Designing a minibinder against HybE

The target is the [NiFe]-hydrogenase assembly chaperone HybE from Neptunomonas.

Target sequence: MQSLVALTAFYQQADLGMRDLPIYNAALQVEATQARSYGDDELAVVVTPWFMNLVIFSGDDTRCRQQGAKRTYQLPSGRYEFTQCWDASVGGFATCALFSPVLEFESQQDVMAVANAALDAVFDTQHTETTEWRQARDAQVKPAEPSKLDRRGFITAGLAKQQVTR

Starting binder: MRSKAIKLLEELLEYIYENPDDISPQVFEWILDSIDDILHRNPYLSPEIKDILRQLYEAAFSNSPDNSEKFRSLVEKLKKVIMKNQ

The two are predicted to dock like this:
Amino acid sequence: MQSLVALTAFYQQADLGMRDLPIYNAALQVEATQARSYGDDELAVVVTPWFMNLVIFSGDDTRCRQQGAKRTYQLPSGRYEFTQCWDASVGGFATCALFSPVLEFESQQDVMAVANAALDAVFDTQHTETTEWRQARDAQVKPAEPSKLDRRGFITAGLAKQQVTR
Amino acid sequence: MRSKAIKLLEELLEYIYENPDDISPQVFEWILDSIDDILHRNPYLSPEIKDILRQLYEAAFSNSPDNSEKFRSLVEKLKKVIMKNQ
Repeated sequence: MQSLVALTAFYQQADLGMRDLPIYNAALQVEATQARSYGDDELAVVVTPWFMNLVIFSGDDTRCRQQGAKRTYQLPSGRYEFTQCWDASVGGFATCALFSPVLEFESQQDVMAVANAALDAVFDTQHTETTEWRQARDAQVKPAEPSKLDRRGFITAGLAKQQVTR
Repeated sequence: MRSKAIKLLEELLEYIYENPDDISPQVFEWILDSIDDILHRNPYLSPEIKDILRQLYEAAFSNSPDNSEKFRSLVEKLKKVIMKNQ
């Protein structure tokens, strides 16, 4: 897909400036899964040395420049909150962080296996329809979160790039 | 004796503190997303920490002439709260 190729090229350019940060995993490189269609949207998972994100490209003229705005997408496995993004070389797209950072991955083969599995999970209607990928991942990797786990509400309400004010 | 997660958190906070004017808004967002994930996976998320993180995101995309001082102040405050909750 043309937009996905453009997005990976955009992240490949950003890679040069990210190499000195402590979140950078030199074992990894920029790579995307195959894109999968859902209605008028195309979905993929993009891996970089500093994140793994679910990405949506819309098929309609939603290239309005709403950089940083939050939007909830209804996907087969449930509702996911995405951040709207725009770049002149890519056009409009939206992202949902799956891993940030990605320091636990030891090889590109392993990280891409997880990326493909994450994309499959988005299309798996046997998961709970209300479960967010981030929420489900956090439940697996935090064996004893002692308080109520409405971390999704905190993340989505308080972290918008356009800064939802309290 | 500190965990790898805490050491990484401290390194990221120091990175912001030392040169906030050299960090583009996009790179800042990626750094803050990582800080948020570390705090979310560990028992450091409190209403106070959540509010400090919200202010850091707001400052990252602000055009205020005092942004560098604000970043350093918020990082100092976050470090103190994290140490208090240890």

Every structure, gain, loss and neutral result below is a computational estimate rather than a measurement.

Round 1. Problem: In binder helix 1, Leu12 rests against target Pro22 and Ile23, and Tyr15 against target Leu21. In helix 2, Asp37 meets target Ser100, while Asp36 has no steady partner. What do L12E, Y15F, D36Q and D37N do together? Solution: Predicted binding is reduced, so the start remains the running best. Phe15 adds target Pro22 and Asn37 hydrogen-bonds to the Ser100 backbone, but the binder shifts, losing its Ser34 hydrogen bond to Ser100 and its Arg41 salt bridge to target Glu104. Placing charged Glu12 against the same nonpolar pair may contribute.

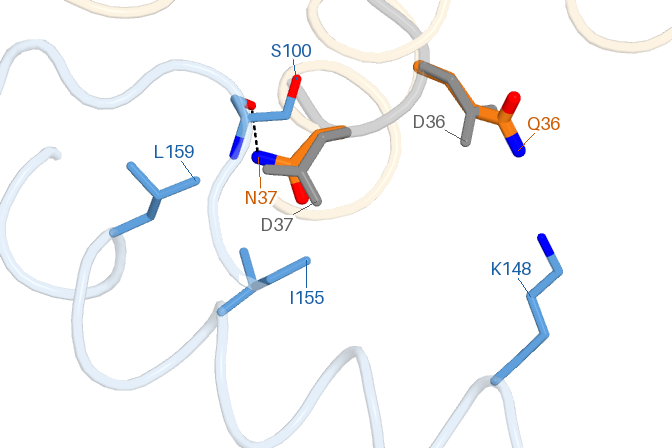
D37N and D36Q near target Ser100, with old side chains gray, new ones orange and target residues blue. The close-ups each come from a single predicted structure, whose polar contacts are dashed; the description keeps to bonds found in a majority of the models.

Round 2. Problem: Binder Glu11 (helix 1) touches target Pro22, and Arg41 (helix 2) pairs with target Glu104. How do E11D and R41H fare? Solution: Predicted binding is essentially unchanged, and neither is kept. Asp11 still reaches Pro22, while His41 meets target Arg152 in a shifted pose, suggesting that the salt bridge is replaceable.

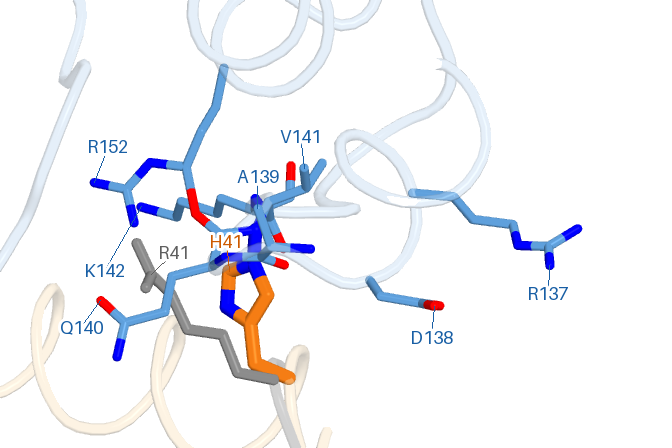
R41H with target Arg137, Asp138 and Arg152.

Round 3. Problem: Binder Asp33 (helix 2) grazes target Ser100, and Lys50 (helix 3) makes no lasting contact. What follows from D33N and K50F? Solution: The variant underperforms in silico. Both charges are gone and the pose moves, yet Asn33 still only grazes Ser100 and Phe50 finds no partner. The contacts do not explain the loss.

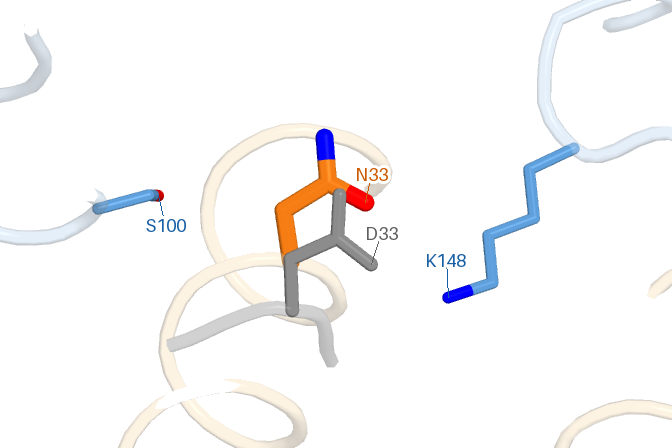
D33N with target Ser100 and Lys148.

Round 4. Problem: Binder Glu11 and Arg41 contact target Pro22 and Glu104 respectively, whereas Lys50 and Tyr57 in helix 3 lie off the interface. What if E11M, R41A, K50F and Y57F make all four nonpolar? Solution: The predicted effect is negative. Met11 keeps Pro22 as the binder moves, but Ala41 gives up the salt bridge and neither phenylalanine engages the target. The added hydrophobic surface apparently finds nothing new to cover.

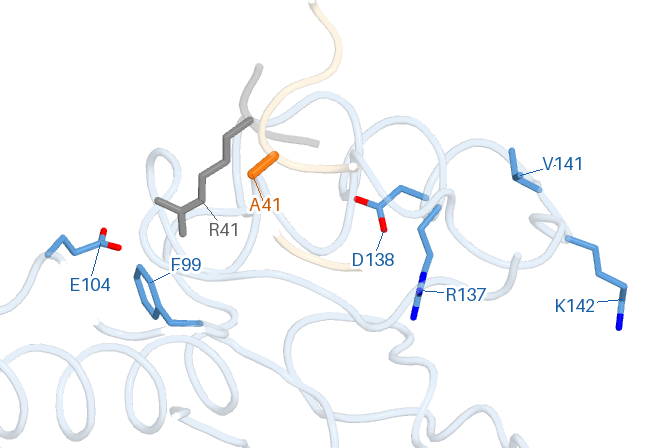
R41A with target Phe99 and Glu104.

Round 5. Problem: Binder Leu8 (helix 1) lies against target Pro22 and Leu103, and Ile31 (helix 2) against target Leu21. What happens with L8M and I31V? Solution: The pair comes out far behind in the prediction, and the binder cannot be placed reliably. Both replacements are hydrophobic, so exact shape probably matters at one or both positions.

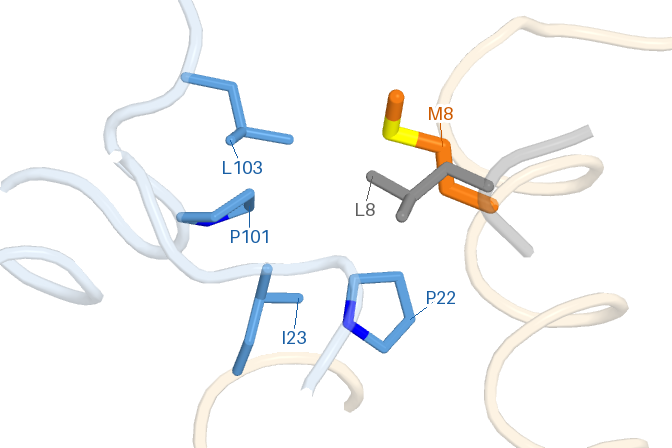
L8M overlaid on the earlier pose, with target Pro22 and Leu103.

Round 6. Problem: Binder Ile31 touches target Leu21, while Asp36 and His40 (helix 2) and Lys50 lack steady partners. How do I31F, D36V, H40N and K50I compare with the running best? Solution: Predicted binding is greatly reduced, with no dependable pose. A ring at position 31 may crowd Leu21, though the other changes could share the blame.

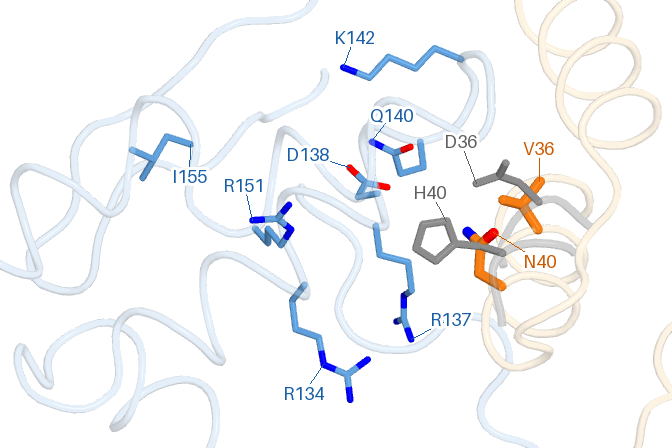
H40N and D36V with target Arg134, Arg137 and Ile155.

Round 7. Problem: Binder Leu12 covers target Pro22 and Ile23; Leu39 (helix 2), Asp51 and Glu58 (helix 3) have no regular target contact. What comes of L12N, L39Q, D51K and E58Y? Solution: The set is predicted to be highly damaging, leaving the placement uncertain. Making two leucines polar could weaken both the interface and the binder's own fold.

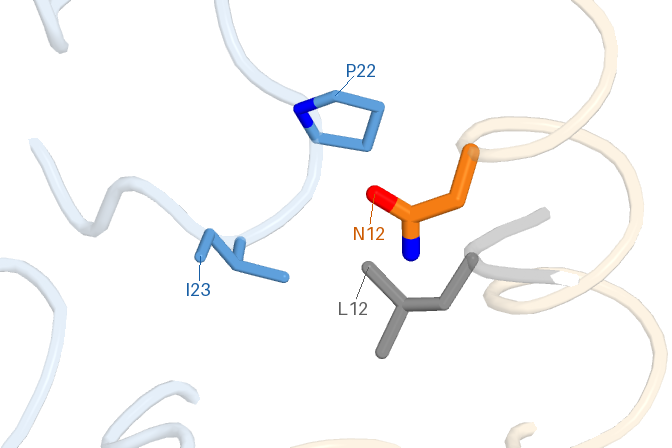
L12N with target Pro22 and Ile23.

Round 8. Problem: Binder Leu8 meets target Pro22 and Leu103, while Asp36, Tyr57 and Ala60 (helix 3) stay clear. What do L8E, D36E, Y57N and A60G bring? Solution: This variant underperforms badly in silico and yields no trustworthy pose. Charge against a nonpolar patch is a plausible cause, as is a helix 3 loosened by asparagine and glycine.

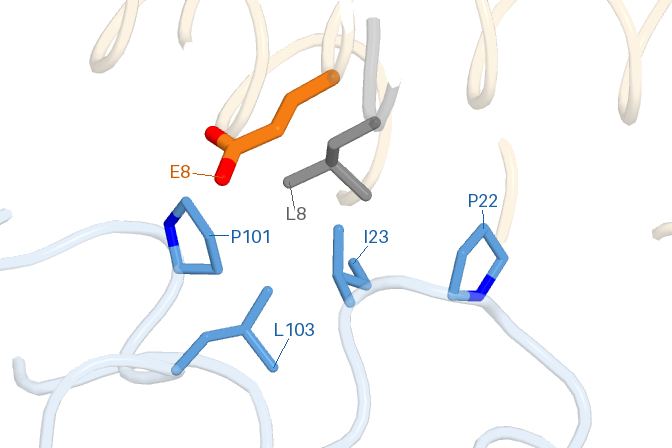
L8E overlaid on the earlier pose, with target Pro22, Ile23 and Leu103.

Round 9. Problem: Binder Ile31 contacts target Leu21 and Arg41 contacts target Glu104; Asp36 and Arg54 (helix 3) are unengaged. What about I31Y, D36V, R41Y and R54H? Solution: The predicted effect is strongly negative, and the new contacts cannot be read reliably. Valine, phenylalanine and tyrosine at 31 have each accompanied large losses, suggesting a close fit for isoleucine, although none was tested alone.

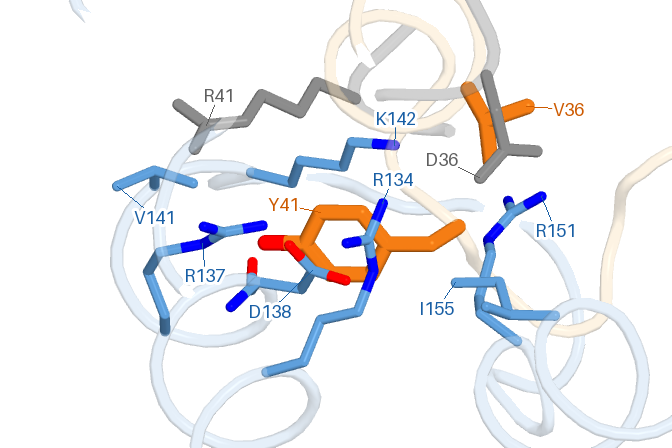
R41Y and D36V overlaid on the earlier pose, with target Arg137 and Val141.

Round 10. Problem: Neither Asp36 nor Lys50 of the binder steadily touches the target. Do D36E and K50F make a difference? Solution: They are predicted to be tolerated, but are not adopted. Both reach target Leu149 in an altered pose, a contact that seems to be worth little.

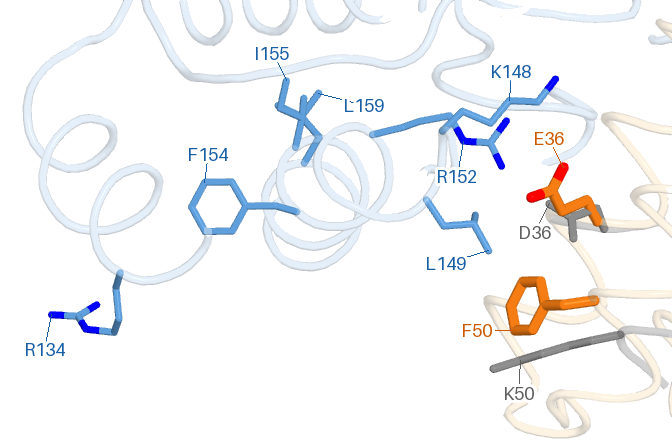
D36E and K50F with target Leu149 and its neighbors.

Round 11. Problem: Binder Glu11 leans on target Pro22, and Tyr57 sits outside the interface. Where do E11A and Y57Q lead? Solution: Predicted binding is sharply reduced. The pose moves, but Ala11 retains Pro22 and Gln57 remains unengaged, so the contacts offer no explanation. Since every Tyr57 replacement has accompanied a loss, that ring may support the binder's fold.

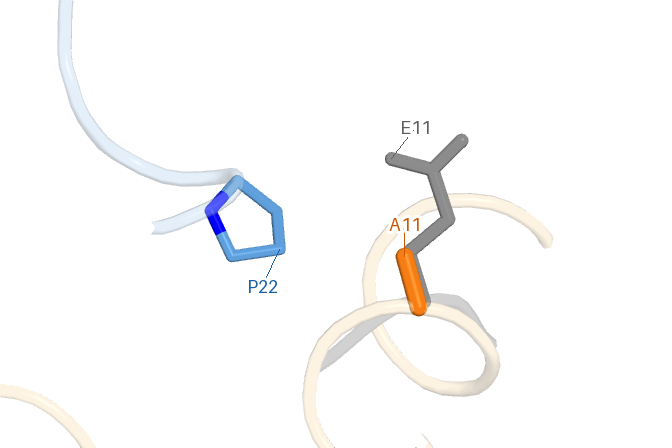
E11A with target Pro22.

Round 12. Problem: Binder Asp36 and His40 have no stable target partners. What is the effect of D36N and H40F? Solution: The variant comes out about level in the prediction, and the start is still the running best. Phe40 settles against target Leu149 and Asn36 brushes target Arg152, but the shifted binder loses its Arg41 salt bridge. These effects may be small or may cancel.

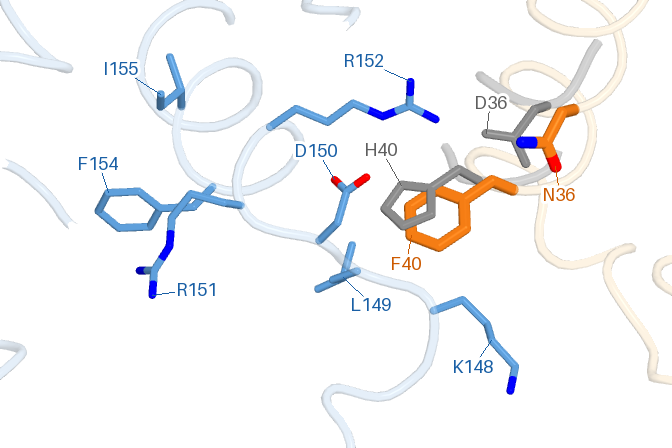
H40F and D36N with target Leu149 and Arg152.

Round 13. Problem: Along binder helix 2, Gln26 skims target Gln67, Ser34 touches target Ile23 and hydrogen-bonds to target Ser100, Asp36 is free, and Asp37 also meets Ser100. How do Q26F, S34A, D36N and D37G fare? Solution: Predicted binding is improved, and all four enter the running best. In the shifted pose, Phe26 nestles among target Phe10, Gln67, Cys85, Asp87 and Phe93. Ala34 keeps Ile23 and bonds to Ser100 through its backbone, Gly37 only brushes Ser100, and Asn36 stays free. Binder Trp30 also gains Phe10, and Arg41 hydrogen-bonds to the backbone of target Pro101. Covering an aromatic patch plausibly helps, and smaller side chains may let the helix approach Ser100, but no change is isolated.

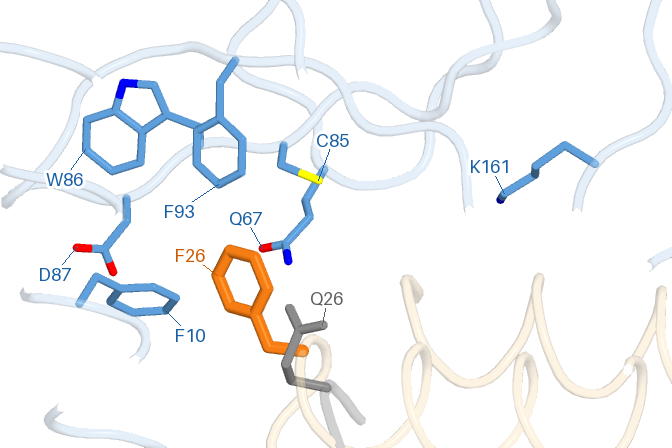
Q26F with target Phe10, Gln67, Cys85, Asp87 and Phe93.

Round 14. Problem: Binder Glu29 (helix 2) lightly contacts target Thr83, Cys85 and Thr95, while Phe61 (helix 3) covers target Gln67 and Gly68. What do E29H and F61W do? Solution: The pair outperforms the running best in silico and is carried forward. His29 rests on Thr83, Trp61 keeps both loop partners, and binder Phe26 loses target Asp87 as the pose adjusts. Histidine may fit the strand better, or the broader indole may cover more of the loop.

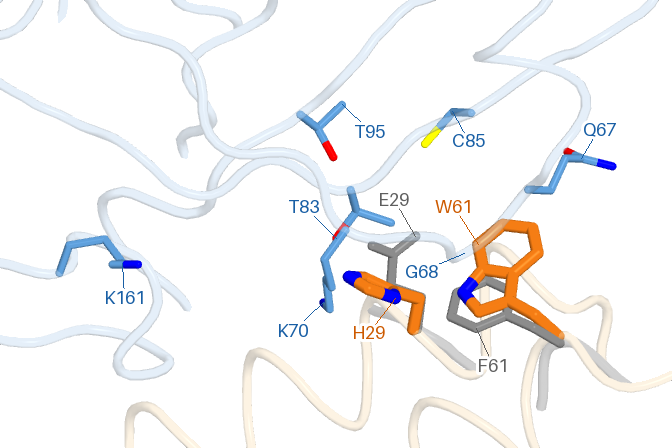
F61W and E29H with target Gln67, Gly68 and Thr83.

Round 15. Problem: Binder Phe26 contacts target Phe10, Cys85 and Phe93; Glu18 (helix 1), His40 and Asp51 have no steady partners. What results from E18D, F26H, H40G and D51S? Solution: The predicted effect is roughly neutral, so the running best stands. With the binder repositioned, His26 keeps Phe10 and hydrogen-bonds to the backbone of target Trp86, while Gly40 grazes target Lys161. The new bond may offset the lost nonpolar contact.

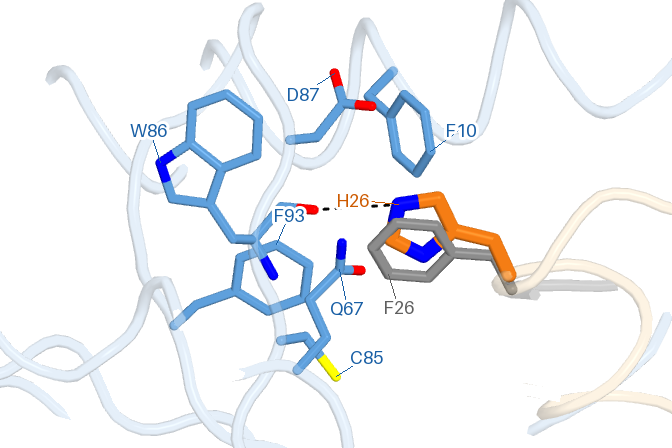
F26H with target Phe10, Cys85, Trp86 and Phe93.

Round 16. Problem: In binder helix 2, Asp33 just reaches target Ala97 and Ser100, and Ile38 sits against target Pro101. How do D33Y and I38N perform? Solution: They are predicted to be severely damaging, and no reliable pose emerges. Tyrosine may be too bulky here, or asparagine may spoil the nonpolar fit with the proline.

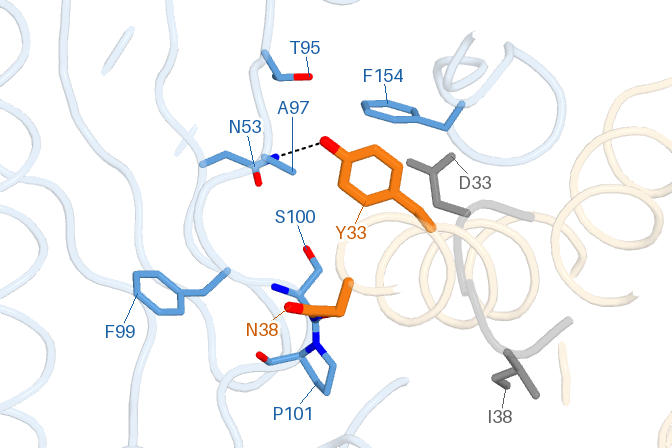
D33Y and I38N with target Ala97, Ser100 and Pro101.

Round 17. Problem: Tyr44, in a binder loop, makes no consistent target contact. What does Y44M do alone? Solution: It is predicted to be advantageous and joins the running best. The gain belongs to this change, but Met44 has no steady target partner either, so contacts cannot account for it.

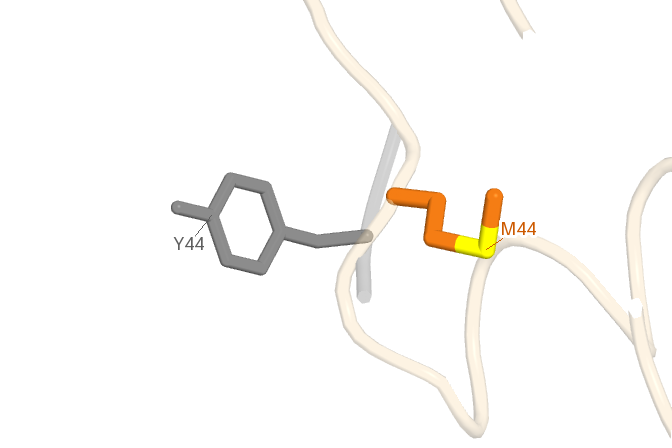
Y44M, with no target residue close enough to draw.

Round 18. Problem: Binder Lys4, early in helix 1, lies off the interface. What happens when K4E reverses its charge? Solution: Predicted binding is about unchanged, and the change is left out. The pose moves, but Glu4 remains unengaged, which probably explains why its charge matters little.

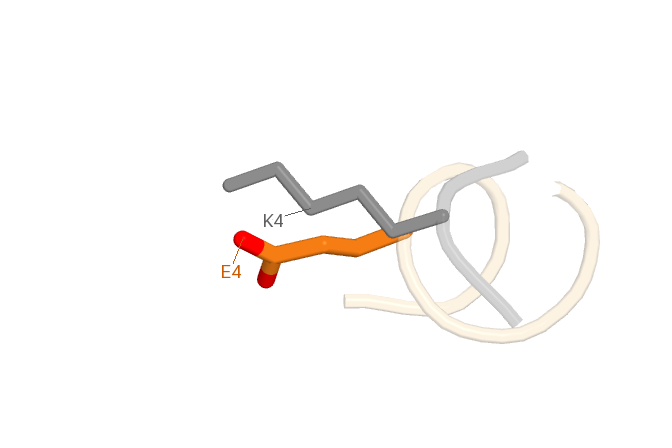
K4E, with no target residue in drawing range.

The overall best is the design from round 17, carrying Q26F, E29H, S34A, D36N, D37G, Y44M and F61W. It comes out far ahead of the start in the prediction, with a confidently modelled interface.

Final binder: MRSKAIKLLEELLEYIYENPDDISPFVFHWILDAINGILHRNPMLSPEIKDILRQLYEAAWSNSPDNSEKFRSLVEKLKKVIMKNQ

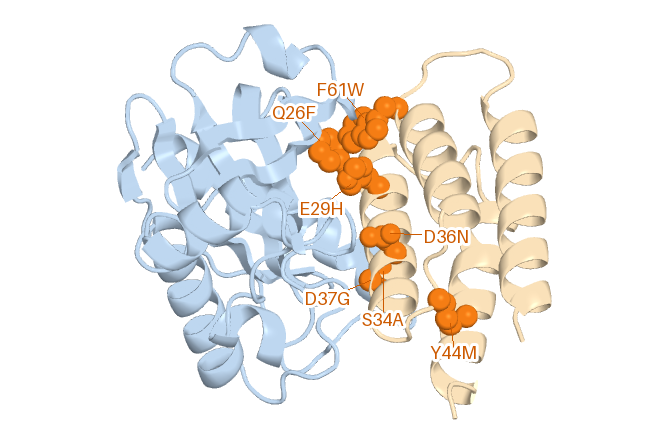
The final complex, with the target pale blue, the binder pale orange and side chains that differ from the start as orange spheres.

The predictions favor a largely hydrophobic binder face centered on Trp30, which was never varied and lies among target Phe10, Tyr11, Ala14, Met18, Trp50 and Phe51, with binder Val27 also on Met18. Binder Leu8, Glu11, Leu12, Tyr15 and Ile31 cover the target's Leu21 to Ile23 loop, and binder Ile38 covers target Pro101. On the evidence of combined changes, the binder does best with a ring at 26 beside target Phe10, histidine at 29 on target Thr83, small residues at 34 and 37 near target Ser100, and tryptophan at 61 over target Gln67 and Gly68. Methionine is favored over tyrosine at 44, away from the interface.

The binder's Arg41 salt bridge appears optional, and reaching target Leu149 brings no net predicted gain. The predictions argue against polar replacements for binder Leu8, Leu12 or Ile38, resizing Ile31, and replacing Asp33 or Tyr57, although each warning rests on variants with several changes.